# Designing a minibinder for a Streptomyces primase/polymerase protein

The target is a DNA primase/polymerase bifunctional N-terminal domain-containing protein from Streptomyces, or possibly one domain of it.

Target sequence: MSTADVRQLTAWLAGPMPEAGQVLREWGRDPEATPVIALGARFEAVRIADAVVHAAVSSTAHATLAWFLAEYLQGAVIRDSGAYYALAPTRTARDWQAPASRCLGRGTGLAVPHPSRRQGPGAHWVVAPERVGDVCDPVRVADLARVGQERLLARPAPRRWPVSHAPAVLDGGAAT

Starting binder sequence: MKKKDIFYAIFAPMPGLTKEELKAVKYDLVLFMKKKGYPVSEENYLEEFDEILDEISEKDFKKFIFSALLGV

Predicted structure:
């Protein structure tokens, strides 16, 4: 990623002036800083507890989660303090109704790591933005939270996969 | 990350899945691939499964995983 690309990404994440000035100074002074960024101006964020996300993906492996969240949500995702924060378009919060999640909009803030922070400890990008505007599809974020909650509510029952005994049976694919 | 690594990270160490359930998800992948037009067989798929994973396209593999996990 070029210096110009990093500059564009950090400016987008930091938001509008004058608040953005302090954020950019904090990252310039310490690239491990996680300044609190006011949400609602350029993006919002959907918070989902890590247990919900892990249940939906059926994995706790970092590499698998990074792949799945990048491919399915199609936008940037932060992990911090036991939760995932999927960046979302502005005005997502006003109509947010998905269970087991909370959309953070105008009037709230989010600790945002520098785009180069891809691993813990502390706040980091599970899916880093590659360009300005890399926000997730809010419909897919809602589906992830809903499925994750459904699986947590079904516990402690072991997760089952329908077993097919016949080579010509075709309905097993529909059940998945 | 390879499709094989992703497949087994999701399904093989998944708590609660039996050996028979893992066979069933492999069978479901084969059925999905047949519907897409891949030249795969329902008969010897277990012994050739890792090779079958190399045959599926990245696009179709993602569709299978999203459908299998999220129903989409």
């Amino acid at each position: 990623m070029s210096t110009a690309d990093v500059r564009q990404l950090t400016a987008w994440l930091a938001g509008p002036m004058p608040e953005a000035g302090q954020v950019l100074r904090e990252w310039g002074r310490d690239p491990e800083a996680t300044p609190v960024i006011a949400l609602g101006a350029r993006f919002e964020a959907v918070r989902i507890a890590d247990a919900v996300v892990h249940a939906a993906v059926s994995s706790t492996a970092h590499a698998t989660l990074a792949w799945f969240l990048a491919e399915y949500l199609q936008g940037a995702v932060i992990r911090d303090s036991g939760a995932y924060y999927a960046l979302a378009p502005t005005r997502t919060a006003r109509d947010w109704q998905a269970p087991a999640s909370r959309c953070l909009g105008r009037g709230t803030g989010l600790a945002v790591p520098h785009p180069s922070r891809r691993q813990g400890p502390g706040a980091h990008w599970v899916v880093a933005p590659e360009r300005v505007g890399d926000v997730c599809d809010p419909v897919r974020v809602a589906d992830l939270a809903r499925v994750g909650q459904e699986r947590l509510l079904a516990r402690p029952a072991p997760r089952r996969w329908p077993v097919s005994h016949a080579p010509a049976v075709l309905d097993g694919g529909a059940a998945t | 990350m390879k499709k094989k690594d992703i497949f087994y990270a999701i399904f093989a160490p998944m708590p609660g899945l039996t050996k028979e359930e893992l066979k069933a998800v492999k069978y479901d992948l084969v059925l999905f691939m047949k519907k897409k037009g891949y030249p795969v067989s329902e008969e010897n798929y277990l012994e050739e499964f890792d090779e079958i994973l190399d045959e599926i396209s990245e696009k179709d593999f993602k569709k299978f995983i999203f459908s299998a996990l999220l129903g989409v």

All structures here, and all verdicts on whether binding rises, falls or holds, come from computation rather than measurement.

## Binder helices 1, 2 and 4

Q: What does Asp28→Gly/Leu69→Tyr do to the starting binder, the initial running best?

A: It is predicted to be severely damaging. Asp28, in helix 2, hydrogen-bonds to the target's Trp161, which a glycine has no side chain to do. Leu69, in helix 4, rests against the target's Val57 and Phe68, where tyrosine may be too bulky. The mutant has no reliable pose, so the cause stays uncertain.

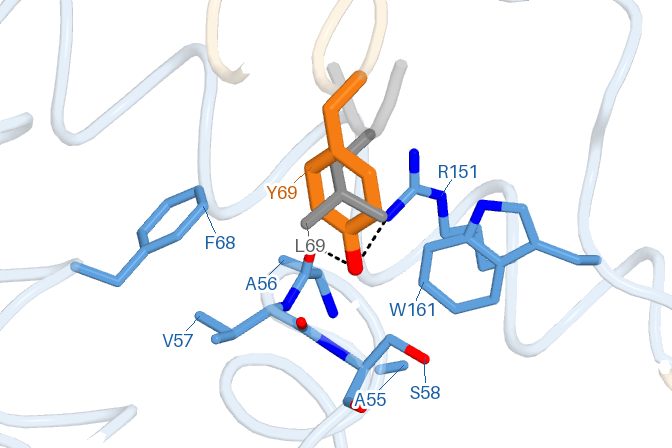
Leu69→Tyr near the target's Val57, Phe68 and Arg151, with the old side chain gray, the new one orange and target residues blue. These views use one predicted model apiece and draw its polar contacts as dashes; the description keeps to bonds found in a majority of the models.

Q: How does Ile6→Met/Met14→Phe fare?

A: This mutant is predicted to bind worse. In helix 1, Met6 keeps isoleucine's contact with the target's Trp67 and adds Thr64, but the binder shifts, and its Met1 and Ile10 leave Thr64. In the following loop, Met14 lay against the target's Ser58 and Arg159, whereas the stiffer Phe14 only grazes Arg159.

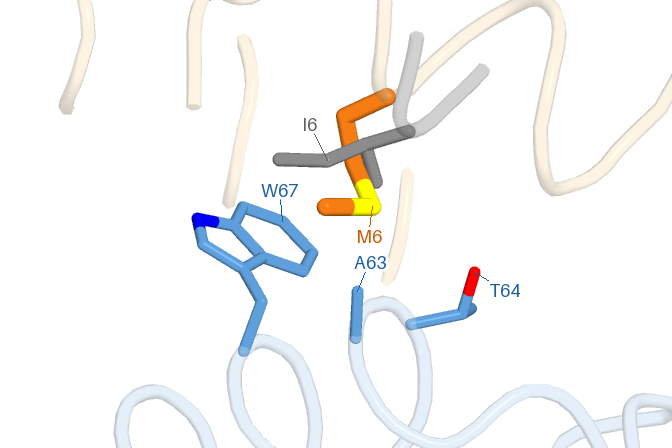
Ile6→Met beside the target's Ala63, Thr64 and Trp67.

Q: What about Glu20→Ile/Lys62→Phe?

A: The pair is computed to be highly unfavorable, with no dependable placement on the target. Glu20, in helix 2, only brushes the target's Val163. Lys62, in helix 4, lies along the target's Trp67 and forms a salt bridge with Glu71. Phenylalanine cannot pair with that charge, a plausible source of the loss.

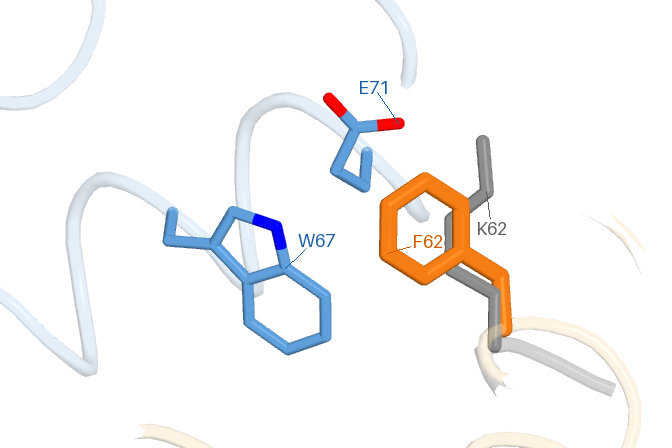
Lys62→Phe beside the target's Trp67 and Glu71.

## The target's Trp161 loop

Q: What follows from Phe11→Tyr/Glu21→Asp/Tyr27→His?

A: These replacements are predicted to be deleterious. Phe11, in helix 1, touched the target's Trp161. In helix 2, Glu21 formed a salt bridge with the target's Arg160 and a hydrogen bond to the Trp161 backbone, while Tyr27 covered Ser164, Ala166 and Pro167. In the shifted pose, none of the new residues holds a lasting contact, and the binder's Val25 also leaves Trp161.

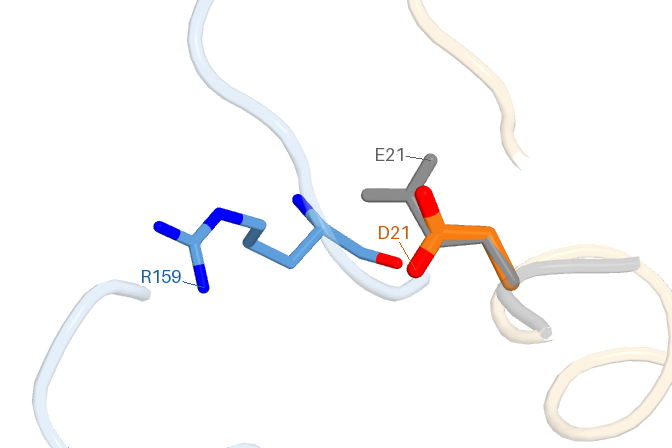
Glu21→Asp near the target's Arg159, with the old binder laid onto the new pose.

Q: And Glu21→Asp/Ser67→Asn?

A: This mutant is predicted to be neutral, and the starting binder remains the running best. The shorter Asp21 hardly reaches the target's Arg160, and binder position 67 makes no stable contact with either side chain. The binder's Asp28 and Ala68 also lose Trp161. The contacts do not explain why these losses are tolerated, but Glu21 appears dispensable.

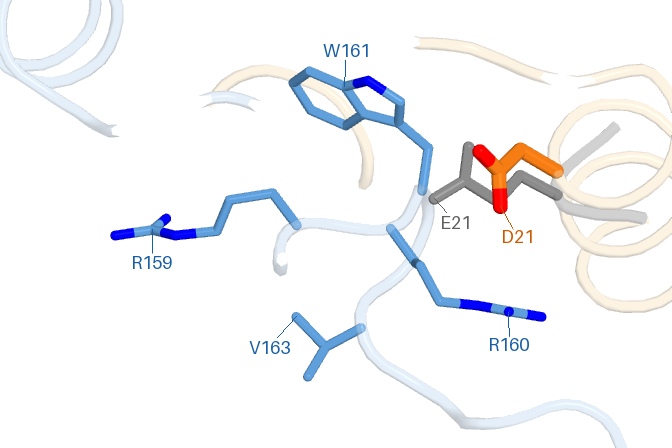
Glu21→Asp near the target's Arg159, Arg160, Trp161 and Val163.

## Around binder helix 4

Q: How does the binder respond to Phe11→Asp/Phe66→Ile/Ala68→Arg?

A: It is predicted to bind far worse, and no trustworthy pose emerges. Phe11 and Ala68 both sit against the target's Trp161, and charged groups probably suit that ring poorly here. Phe66, in helix 4, spans the target's Phe68, Glu71 and Tyr72, a surface isoleucine would cover less fully.

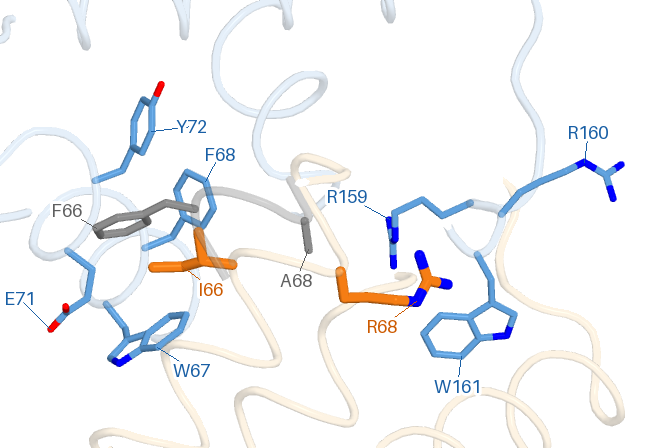
Phe66→Ile/Ala68→Arg among the target's Phe68, Glu71, Tyr72 and Trp161.

Q: What is the effect of Glu21→Gly/Leu70→Pro?

A: The effect is computed to be strongly unfavorable, leaving the pose undetermined. Leu70 nestles among the target's Phe68, Tyr72, Leu144 and Val147. Proline would fill less of this hydrophobic pocket and could distort helix 4. Glycine at 21 removes the salt bridge to the target's Arg160 and may loosen helix 2.

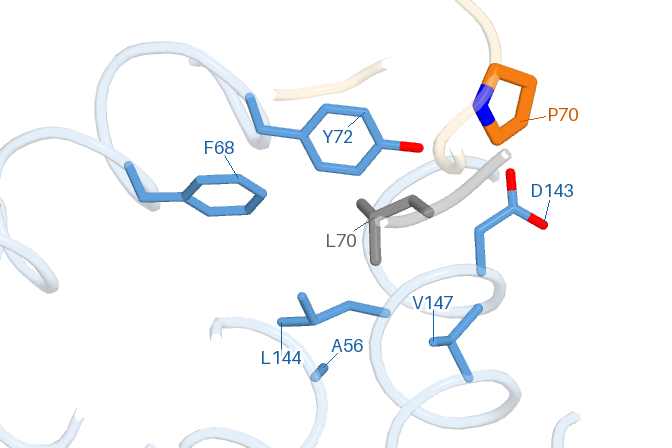
Leu70→Pro near the target's Phe68, Tyr72, Leu144 and Val147, with the mutant laid onto the earlier design's pose.

Q: What comes of Ala24→Met/Glu42→Met/Ile65→Lys?

A: The mutant is predicted to be very damaging, with no convincing docked arrangement. Ala24, in helix 2, touches the target's Val163, while the loop residue Glu42 has no regular partner on the target. Ile65 leans on the target's Trp67 and Phe68, so lysine could be burying a charge against those rings.

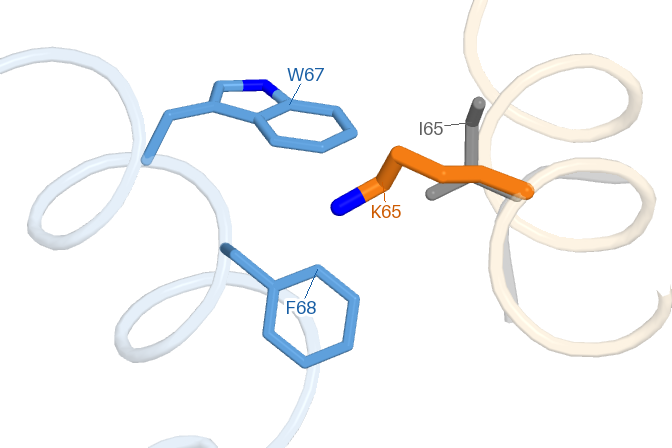
Ile65→Lys beside the target's Trp67 and Phe68, with the mutant laid onto the earlier design's pose.

Q: How about Ala9→Phe/Glu20→Tyr/Phe66→Tyr?

A: These are predicted to be strongly deleterious, and the pose is uncertain. Ala9 sits against the target's Thr64, and Glu20 lies at the rim of the interface. Tyr66 adds a hydroxyl to a ring that fitted against the target's Phe68 and Tyr72. Any of these aromatic side chains might crowd the fit.

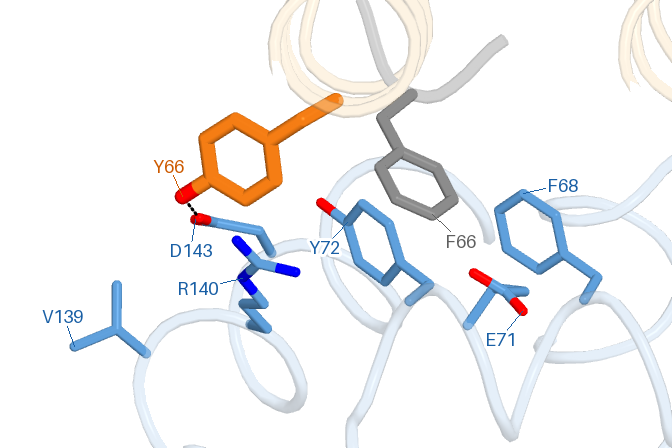
Phe66→Tyr near the target's Phe68, Glu71, Tyr72 and Arg140.

Q: What happens with Ala68→Ile/Leu70→Ala?

A: The mutant is predicted to bind much worse, without a credible pose. Isoleucine adds bulk where the small Ala68 met the target's Trp161. Alanine at 70 would leave the pocket by the target's Leu144 and Val147 largely empty. Both ideas fit the earlier results at these positions.

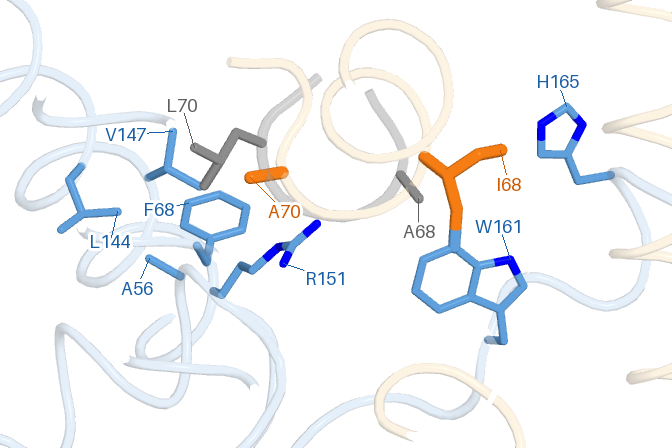
Leu70→Ala/Ala68→Ile among the target's Phe68, Leu144, Val147 and Trp161.

## The target helix from Thr64 to Tyr72

Q: What does Ile10→Tyr/Ile65→Met do?

A: It is computed to be unfavorable. Ile10, in helix 1, touched only the target's Thr64, whereas Tyr10 also reaches Val57, Ser59, Trp67 and Phe68 and hydrogen-bonds to the Thr64 backbone. However, the binder moves, Met65 loses the target's Phe68, and Leu69 loses Val57. The tyrosine may gain its contacts at the expense of helix 4.

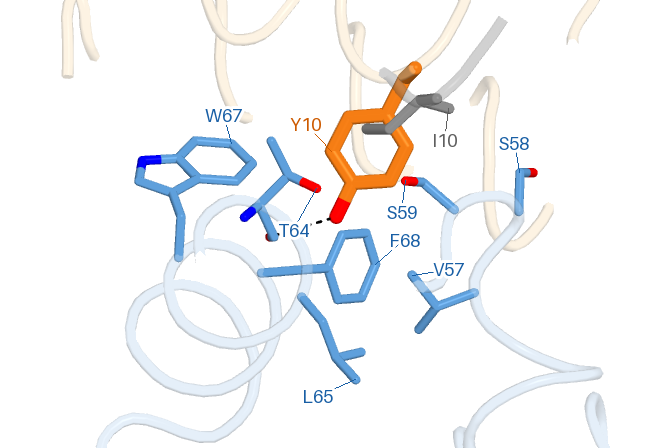
Ile10→Tyr among the target's Val57, Ser59, Thr64, Trp67 and Phe68.

Q: How does Met14→Trp/Phe66→Val turn out?

A: It is predicted to be heavily damaging, and no pose can be trusted. Tryptophan may be too rigid and large for Met14's place by the target's Ser58 and Arg159. Valine removes the ring that met the target's Phe68 and Tyr72, and it favors helices less.

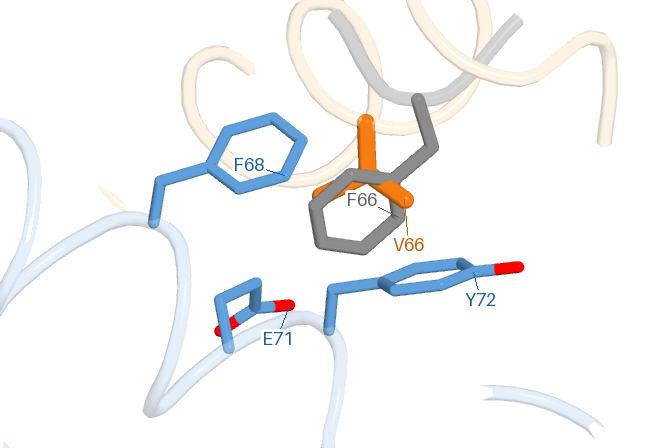
Phe66→Val beside the target's Phe68, Glu71 and Tyr72.

## Binder position 69 and helix 1

Q: What is the result of Glu21→Asp/Leu69→Ile?

A: The pair is predicted to be advantageous, and this mutant becomes the running best. In a shifted pose, Asp21 forms a salt bridge with the target's Arg159 instead of Arg160. Ile69 retains leucine's contacts with Val57 and Phe68 and its backbone hydrogen bond to Arg151, and adds one to Arg160. The binder's Leu70 gains the target's Ala56, though Met1 and Ile10 lose Thr64. Since Asp21 was neutral alongside Asn67, Ile69 may matter more, but it is never tested alone.

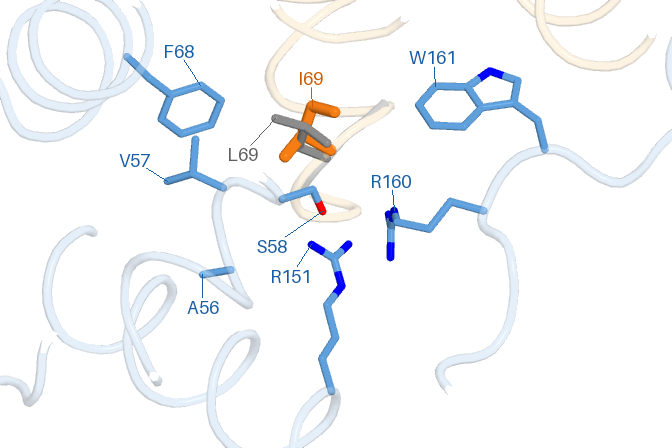
Leu69→Ile among the target's Val57, Phe68, Arg151 and Arg160.

Q: What does Lys23→Leu/Ile69→Lys do to the new running best?

A: The mutant is predicted to bind worse, so neither replacement is kept. In helix 2, Leu23 drops lysine's contact with the target's Thr176. Lys69 hydrogen-bonds to the target's Ser58 and still touches Phe68, but loses Val57 and the backbone bond to Arg160. A compact hydrophobic residue seems better suited to this arginine-flanked spot.

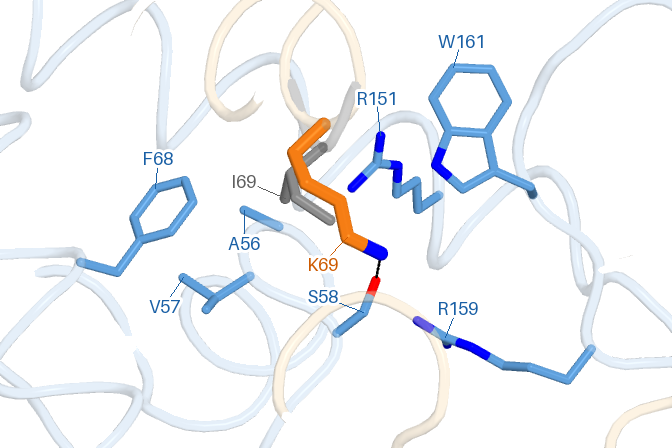
Ile69→Lys near the target's Val57, Ser58, Phe68 and Arg151.

Q: What does Ala9→Met/Glu55→Met/Lys63→Glu do to the running best?

A: It is predicted to be greatly beneficial, and all three replacements are kept. Ala9 scarcely met the target's Thr64, but the long, flexible Met9 lies across Ala63, Thr64 and Trp67, with a backbone hydrogen bond to Thr64. The binder's Ile10 gains the target's Trp67 and Leu17 gains Trp161, while Phe61 leaves Trp67. Binder positions 55 and 63 have no persistent target contact before or after. Met9 is thus the most direct explanation, though the others could help indirectly.

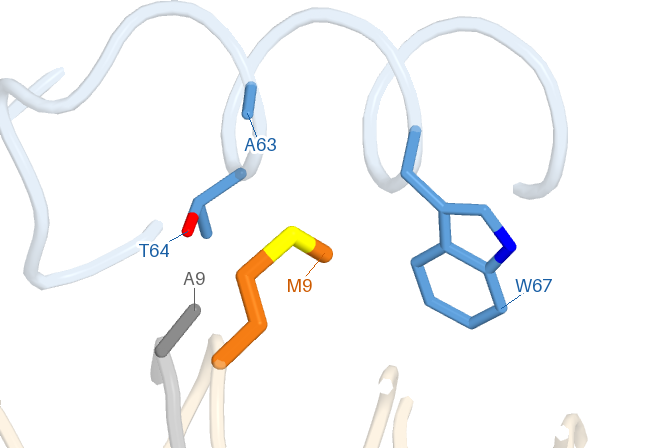
Ala9→Met beside the target's Ala63, Thr64 and Trp67.

## The whole interface

The best design overall carries Ala9→Met/Glu21→Asp/Glu55→Met/Lys63→Glu/Leu69→Ile. It is predicted to bind far better than the starting binder, with a confidently modelled interface.

Final sequence: MKKKDIFYMIFAPMPGLTKEDLKAVKYDLVLFMKKKGYPVSEENYLEEFDEILDMISEKDFKEFIFSAILGV

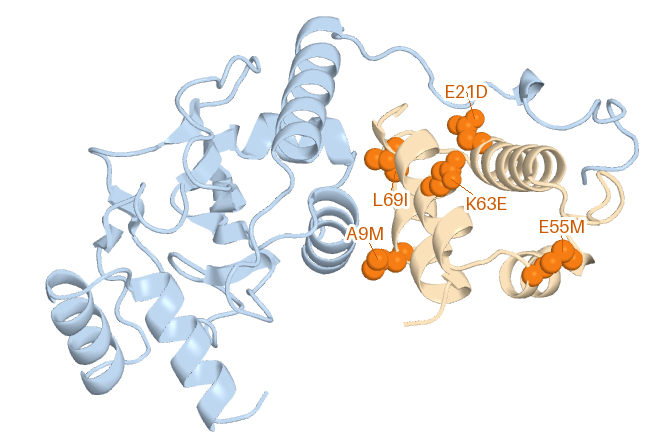
The whole final complex, with the target pale blue, the binder pale orange and side chains that differ from the start as orange spheres.

Because replacements always came in groups, preferences at single positions are inferences. The predictions favor a hydrophobic face on binder helix 4: Ile65 against the target's Trp67 and Phe68, Phe66 against Phe68 and Tyr72, Ile69 against Val57, and Leu70 filling the pocket by Leu144 and Val147. Binder Lys62 supplies a positive charge for the target's Glu71, and Ala68 stays small.

On helix 1, they favor a flexible hydrophobic Met9, with Ile6 and Ile10, around the target's Trp67. The target's Trp161 is best surrounded by nonpolar binder residues (Phe11, Met14, Leu17 and Val25), with acidic Asp21 paired to the nearby Arg159 and Tyr27 resting on Ala166 and Pro167.

The predictions argue against charges at binder positions 11, 65, 68 and 69, aromatic replacements at 9, 10, 14, 62 and 69, replacing Phe66, and shrinking Leu70. Added contacts seem to help most when helix 4 keeps its hydrophobic fit.